# Mutating an antibody Fv against Arabidopsis POT1C

The most distinctive residue at this site is a loop arginine that both antibody chains reach, meeting it with acidic and aromatic side chains. It belongs to the target, Protection of telomeres protein 1c (POT1C) from Arabidopsis thaliana.

Target sequence: MAKKRDSPKLIKIKDAIKLINQEVSLIGIVLEQREPKQCRNNDWICTLRIIDDTYPSPGLTVNVYSRTLEQLPQIKNHDDMILFTRIKMQTFDSGKRVNAACSRWVSSFALFEGEDLILHADEDTSAVFVWDGTDAPPASILAK

Starting Fv: VH: QLQLQESGPGLVKPSETLSLTCTVSGGSISSSSYYWGWIRQPPGKGLEWIGEIYTSGSTYYNPSLKSRVTISVDTSKNQFSLKLSSVTAADTAVYYCARETYYDEWSYDYYFDYWGQGTLVTVSS VL: SYVLTQPPSVSVAPGQTARITCGGNNIGYKSVHWYQQPPGQAPVVVVYYDEDRPSGIPERFSGSNSGNTATLTISRVEAGDEAVYYCQVWDSSSDHYVFGGGTKLTVL

Predicted structure:
Amino acid sequence: MAKKRDSPKLIKIKDAIKLINQEVSLIGIVLEQREPKQCRNNDWICTLRIIDDTYPSPGLTVNVYSRTLEQLPQIKNHDDMILFTRIKMQTFDSGKRVNAACSRWVSSFALFEGEDLILHADEDTSAVFVWDGTDAPPASILAK
Amino acid sequence: QLQLQESGPGLVKPSETLSLTCTVSGGSISSSSYYWGWIRQPPGKGLEWIGEIYTSGSTYYNPSLKSRVTISVDTSKNQFSLKLSSVTAADTAVYYCARETYYDEWSYDYYFDYWGQGTLVTVSS
Amino acid sequence: SYVLTQPPSVSVAPGQTARITCGGNNIGYKSVHWYQQPPGQAPVVVVYYDEDRPSGIPERFSGSNSGNTATLTISRVEAGDEAVYYCQVWDSSSDHYVFGGGTKLTVL
Repeated sequence: MAKKRDSPKLIKIKDAIKLINQEVSLIGIVLEQREPKQCRNNDWICTLRIIDDTYPSPGLTVNVYSRTLEQLPQIKNHDDMILFTRIKMQTFDSGKRVNAACSRWVSSFALFEGEDLILHADEDTSAVFVWDGTDAPPASILAK
Repeated sequence: QLQLQESGPGLVKPSETLSLTCTVSGGSISSSSYYWGWIRQPPGKGLEWIGEIYTSGSTYYNPSLKSRVTISVDTSKNQFSLKLSSVTAADTAVYYCARETYYDEWSYDYYFDYWGQGTLVTVSS
Repeated sequence: SYVLTQPPSVSVAPGQTARITCGGNNIGYKSVHWYQQPPGQAPVVVVYYDEDRPSGIPERFSGSNSGNTATLTISRVEAGDEAVYYCQVWDSSSDHYVFGGGTKLTVL
């Protein structure tokens, strides 16, 4: 029997940036995606910059890791939304900058293309669906 | 404040072993966050990466030097070292030690954020 | 092993923009780091992960990387920027770092 998992609580980016070394779940609009890179261990990384209504500038940098290039989020349009589950908040550059890491072991993401829901979970590290409703994404992202 | 300082003989005879030590101060070599590397630069030429070591003893070496290179760490002295065997005049260079840090916790993509001053080693009869 | 190609020199007038290229097959899939080496000094990282700057590096230093070319751009060049610039990547096929040959920036 698989263990039952609590639904992650979504928080706003302004609050997430204060929770260093903690796992958070959040949703944002993707402003930028940097080109994917191959890591030294042959995993793949892409770097996203995301925003929400509480943190529209400069945005939060999220590094997303996968085993293959095809498993990285495929951002295609303006206003695409991404939901992250259990990403780790961290600092770098002597504590002067904050980013988040979406690891392939404990984290997951779901990409929303326009009104369509696309769930994208890494099957080999963790598979977490944030919710199974057909409702719109959280109000903090919509209608604002 | 972190400092790295190379030390060792400035003159080595051909066929002998070049041996250098890097002393780390203002930080710990035992940190799980860093690799410790050696880079060299022949006079008037470019940089050549020699290799690096992690605190656990895991190493990476430049394939062109691999058969002659040993990098080791001494955590009790907060030092790491380079040995390059069977040297020739082509091994004359300024030798730098450097710390290698990650871009973020999960990146596995590193860059050299602190360098020693460098020490010239001349290989001559 | 993987080859990085840099022009040997670039000359610019003060206040102008210098562009230093680093060529490599599919370098756009690699993270590129850039080091500045002033005369007689140890190298200092000025750009890492293609386009990020460490603290203390002026924002007039920037980087880009796509396809087969990475570029270090220095806007509003000053005499103090005169140095040799090296690009660097990891070669995962044989697990080692590769440096470019270096580009000497001259400010005229």

Every structure and binding verdict here is a prediction, and none has been checked by experiment. Numbering runs sequentially along each chain, and antibody residues are marked heavy-chain or light-chain.

That arginine is target R40. It starts with salt bridges to heavy-chain E52 and E100, while heavy-chain Y110 and light-chain W90 and Y97 gather around it. CDR-H3 also covers the strands around target Y65, and acidic CDR-L2 residues pair with target R34 and K37.

## Round 1: heavy-chain E105W

Heavy-chain E105W, in CDR-H3, is predicted to be deleterious, so the starting Fv remains the running best. The glutamate forms a salt bridge with target K88 and a backbone hydrogen bond to target Q90, whereas tryptophan only grazes Q90. Neighboring heavy-chain W106 and S107 lose contacts too, despite gains around target F92. A bulky ring probably suits this polar spot poorly and shifts the loop.

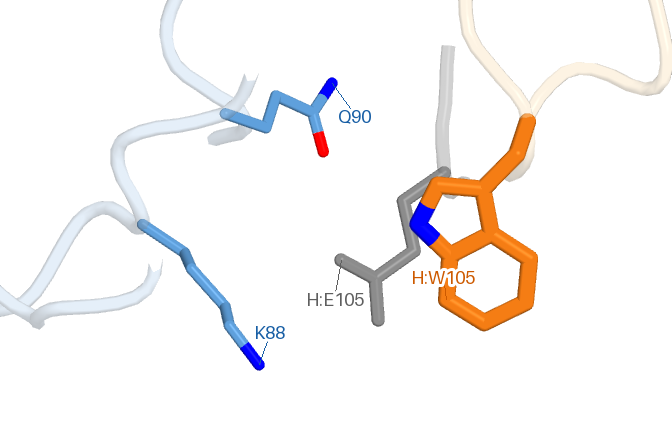
Heavy-chain E105W, with the old side chain in gray, the new one in orange, and target K88 and Q90 in blue. Dashes in these pictures mark polar contacts in a single prediction; the text counts only contacts that most of the models share.

## Round 2: heavy-chain Y102T and Y108H

Computed binding goes up with heavy-chain Y102T and Y108H, and both CDR-H3 mutations carry forward. At heavy-chain 108, tyrosine rests on target N41, while histidine lies against target R40 and adds a backbone hydrogen bond to it. Heavy-chain Y110 gives up its own R40 contact. Neither residue at heavy-chain 102 touches the target consistently, so the new hold on R40 is a plausible explanation, though the pair cannot be separated.

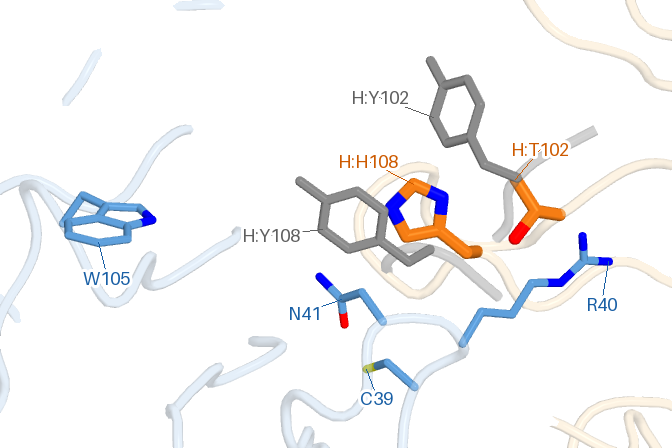
Heavy-chain Y108H and Y102T, with target C39, R40, N41 and W105.

## Round 3: heavy-chain S107N and Y111W

Heavy-chain S107N and Y111W are together predicted to be neutral and are not kept. Asparagine preserves serine's backbone hydrogen bond to target Y65 and adds packing against that ring. Heavy-chain 111, further along CDR-H3, makes no lasting contact either way. The gains may be offset by a lost backbone hydrogen bond between heavy-chain Y103 and target N99.

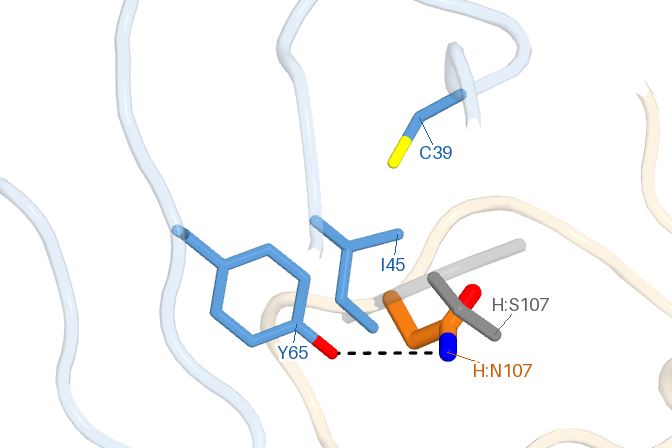
Heavy-chain S107N beside target C39, I45 and Y65.

## Round 4: heavy-chain H108G

Heavy-chain H108G is predicted to be tolerated, with no clear gain, so histidine stays. Glycine loses the packing against target R40 but retains the backbone hydrogen bond. This suggests that the main chain matters more here than the ring.

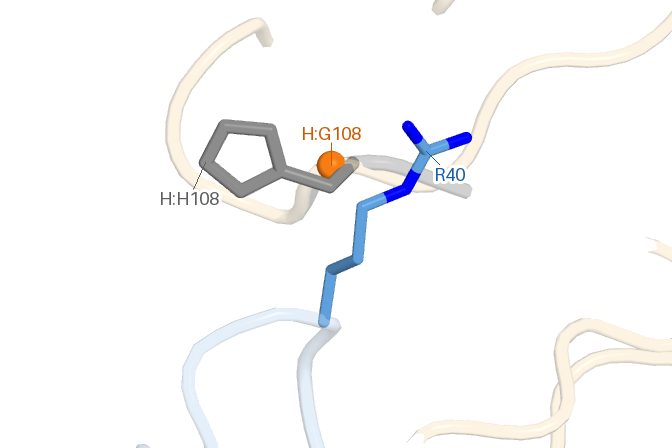
Heavy-chain H108G next to target R40.

## Round 5: heavy-chain Y103F and W106Y

With heavy-chain Y103F and W106Y, the Fv is more likely to bind, by the model, and becomes the running best. Tyrosine at heavy-chain 103 leans on target F92. Phenylalanine reaches target I45 and N63 as well, keeping the backbone hydrogen bond to N99. At heavy-chain 106, the smaller ring covers the same target residues as before: Y65, A101 and S103.

Dropping the hydroxyl may let heavy-chain F103 settle into a largely nonpolar patch, although neither mutation is tested alone.

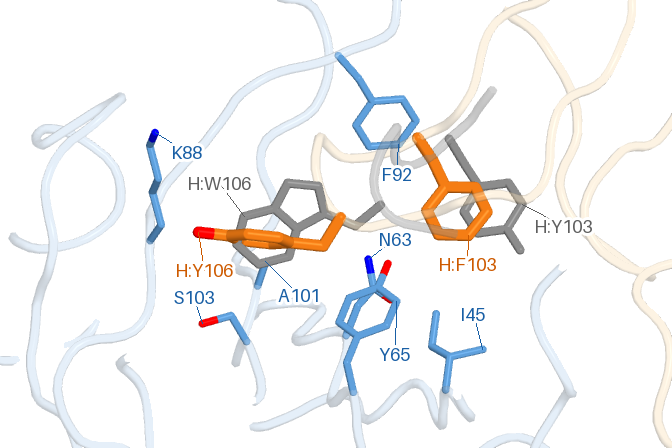
Heavy-chain W106Y and Y103F among target I45, N63, Y65, F92, A101 and S103.

## Round 6: heavy-chain T102V, F103Y and Y106W

Computed binding goes down sharply with heavy-chain T102V, F103Y and Y106W, and all are discarded. Valine, like threonine, makes no stable contact. The restored tyrosine keeps target N63 but loses I45, F92 and the N99 hydrogen bond, while the tryptophan loses target A101. Heavy-chain H108 also stops packing against target R40. The loop seems to sit differently, and even a residue without contacts could contribute to that.

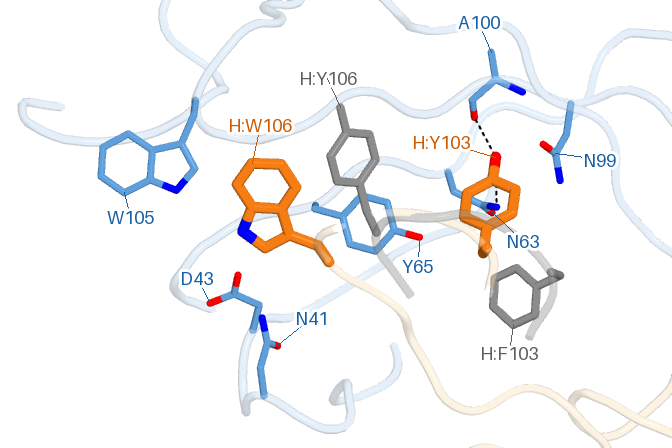
Heavy-chain F103Y and Y106W, with target residues including N63, Y65, N99 and W105.

## Round 7: heavy-chain F103Y and Y106W, light-chain S93Y

Combining heavy-chain F103Y and Y106W with light-chain S93Y is predicted to be damaging, so the running best stands. The CDR-L3 position engages the target with neither side chain. Tryptophan adds contact with target W105, but heavy-chain Y103 loses target I45 and N63, and the salt bridge to target K88 disappears. Both reversions to tyrosine give up I45, which supports a preference for phenylalanine without proving it.

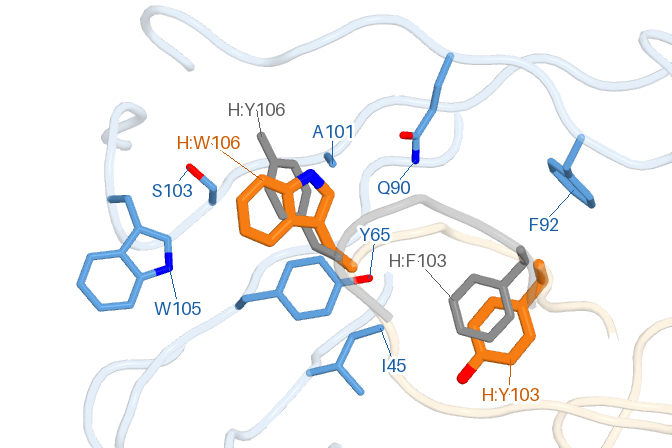
Heavy-chain Y106W and F103Y, with target residues including I45, Y65, F92 and W105.

## Round 8: heavy-chain D109Y, light-chain Y48Q, W90S and Y97E

Heavy-chain D109Y with light-chain Y48Q, W90S and Y97E leaves the Fv far less likely to bind, by the model, and the set is dropped. Beforehand, light-chain W90 and Y97 in CDR-L3 give target R40 packing and a hydrogen bond, while heavy-chain D109 only brushes it. Light-chain Y48, in the framework, hydrogen-bonds to target R97.

The mutant cannot be placed reliably on the target, so its contacts are unknown. Stripping aromatic partners from these arginines is a reasonable suspect, but no single mutation can be blamed.

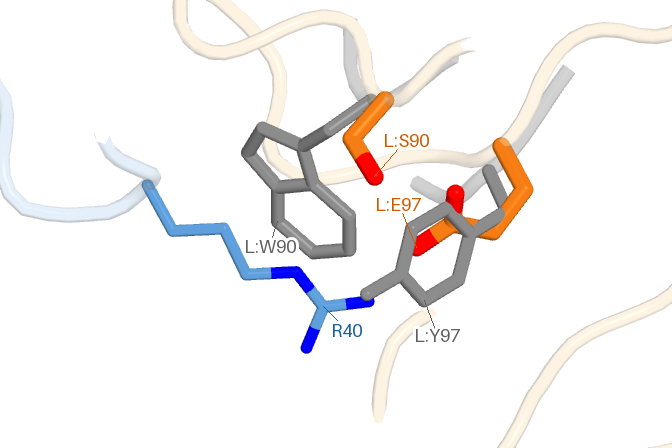
Light-chain Y97E and W90S, with target R40.

## Round 9: heavy-chain Y106W, H108G, D109Y and Y111W, light-chain Y97W

Heavy-chain Y106W, H108G, D109Y and Y111W plus light-chain Y97W are predicted to be slightly beneficial, and all enter the running best. The biggest contact change is at heavy-chain 109. Where aspartate skims target R40, tyrosine lies across target K37, Q38, C39 and I45 and hydrogen-bonds to the Q38 backbone.

Heavy-chain W106 keeps target Y65 and trades A101 and S103 for W105. Heavy-chain G108 holds target R40 through a backbone hydrogen bond, and heavy-chain W111 has no steady partner. Light-chain W97 loses tyrosine's hydrogen bond to R40, and polar links to target N63 and K88 also go. The new packing may narrowly outweigh these losses, but the credit belongs to the set.

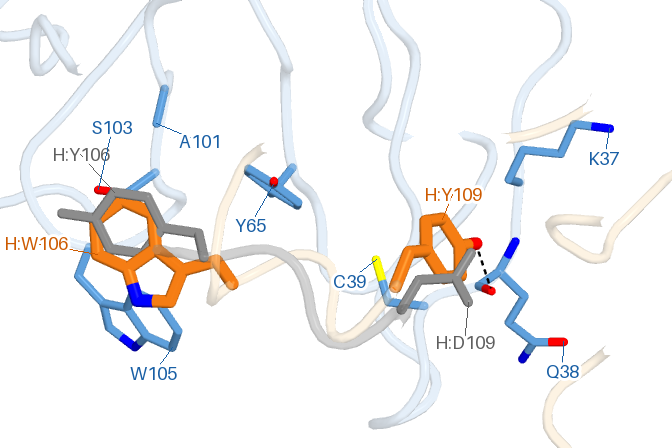
Heavy-chain Y106W and D109Y, with target residues including K37, Q38, C39, Y65 and W105.

## Round 10: heavy-chain Y35D

Computed binding goes down with heavy-chain Y35D in CDR-H1, so tyrosine is retained. Its ring makes only glancing contact with target R40, and aspartate finds no lasting partner. Elsewhere, heavy-chain Y54 and Y110 pick up R40, heavy-chain E52 loses its salt bridge to it, and hydrogen bonds to target Q90 and K37 vanish. The tyrosine may support the surrounding loops in a way that a small charged residue cannot.

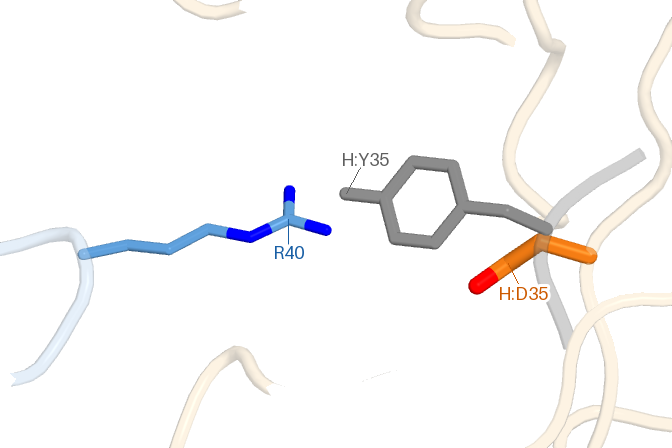
Heavy-chain Y35D near target R40.

## Round 11: heavy-chain T55H

Heavy-chain T55H, in CDR-H2, is predicted to be neutral and is not adopted. Neither side chain holds onto the target. The salt bridge from heavy-chain E52 to target R40 disappears here too, so its loss alone probably does not explain round 10.

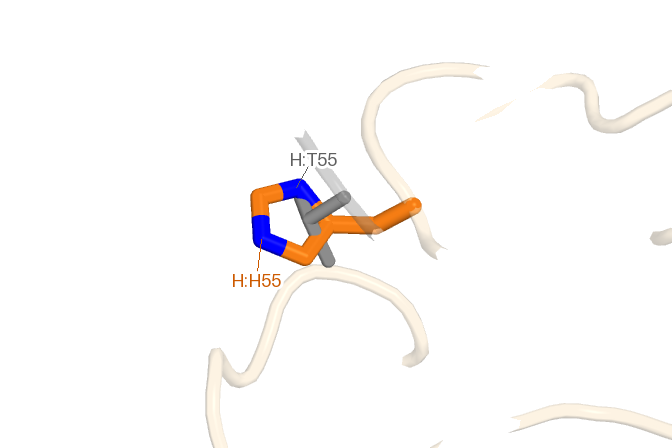
Heavy-chain T55H, with no target residue close enough to draw.

## Round 12: heavy-chain G27D and T55H, light-chain W97Y

Computed binding holds about level with heavy-chain G27D and T55H plus light-chain W97Y, leaving the running best unchanged. Both heavy-chain positions stay out of steady contact, while the tyrosine regains its hydrogen bond to target R40. Additional packing appears on target P137 and K144, and the contacts do not explain why these gains bring no benefit.

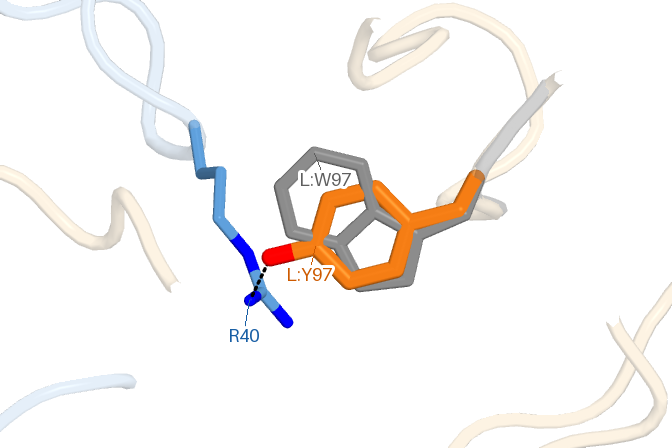
Light-chain W97Y by target R40, with the old binder overlaid on the new pose.

## Round 13: heavy-chain G27D

Alone, heavy-chain G27D is predicted to be tolerated but offers no advantage, so glycine stays. This CDR-H1 position has no regular target partner before or after, which presumably leaves the added charge little to do. Heavy-chain E52 and S107 lose polar contacts without apparent cost.

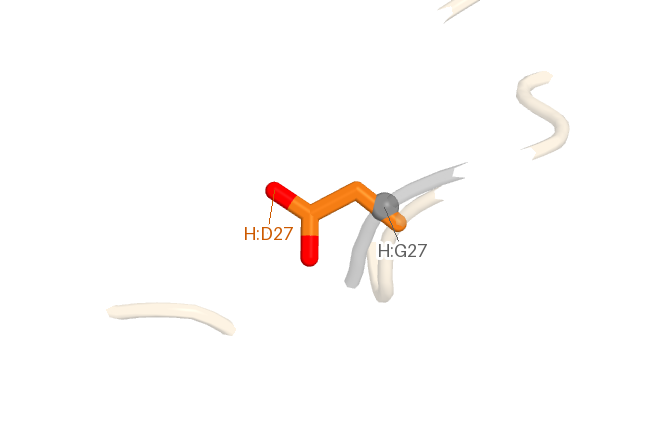
Heavy-chain G27D, with no target residue within drawing range.

## Round 14: heavy-chain G27D, light-chain W97Y

With heavy-chain G27D and light-chain W97Y, the Fv is about as likely to bind as before, by the model, and neither is kept. The aspartate again finds no partner, and tyrosine replaces tryptophan's faint touch on target R40 with a hydrogen bond. Read alongside round 13, this suggests that either aromatic serves at light-chain 97.

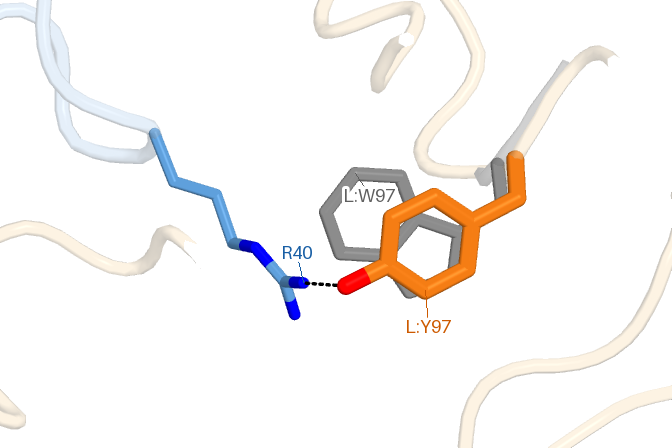
Light-chain W97Y alongside target R40.

## The resulting Fv

The overall best is the round 9 design, which is far more likely to bind than the start, by the model. It carries heavy-chain Y102T, Y103F, Y108G, D109Y and Y111W, plus light-chain Y97W. Heavy-chain 106 is back to its original tryptophan.

Final Fv: VH: QLQLQESGPGLVKPSETLSLTCTVSGGSISSSSYYWGWIRQPPGKGLEWIGEIYTSGSTYYNPSLKSRVTISVDTSKNQFSLKLSSVTAADTAVYYCARETTFDEWSGYYWFDYWGQGTLVTVSS VL: SYVLTQPPSVSVAPGQTARITCGGNNIGYKSVHWYQQPPGQAPVVVVYYDEDRPSGIPERFSGSNSGNTATLTISRVEAGDEAVYYCQVWDSSSDHWVFGGGTKLTVL

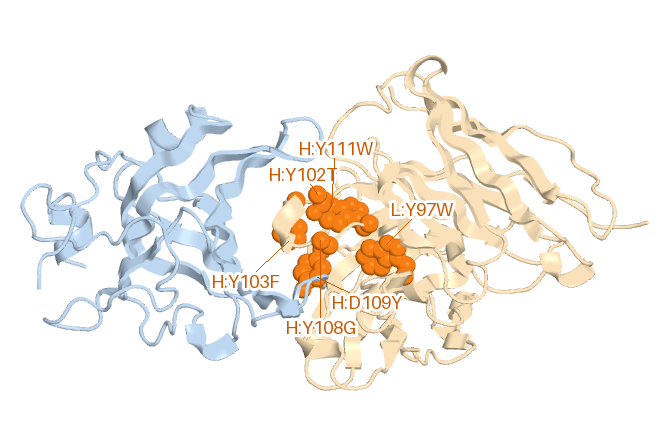
The whole final complex, with the target in pale blue, the binder in pale orange, and side chains that differ from the start as orange spheres.

## What POT1C wants from a binder

The predictions favor an aromatic CDR-H3, although the evidence comes from combined mutations. That means phenylalanine at heavy-chain 103 against target I45, N63 and F92, tyrosine or tryptophan at heavy-chain 106 against target Y65, and tyrosine at heavy-chain 109 along target K37 to C39.

Around target R40, the favored designs have a backbone hydrogen bond available from glycine or histidine at heavy-chain 108, plus light-chain W90 and an aromatic at light-chain 97. They also keep acidic light-chain D50, E51 and D52 facing target K37 and R34, and heavy-chain D104 bonded to target Y65, though these positions are never varied.

The predictions argue against tryptophan at heavy-chain 105, aspartate at heavy-chain 35, and replacing the aromatics at light-chain 48, 90 and 97 together with polar residues. They show no gain from the mutations tried at heavy-chain 27 and 55, which lie outside the contact surface.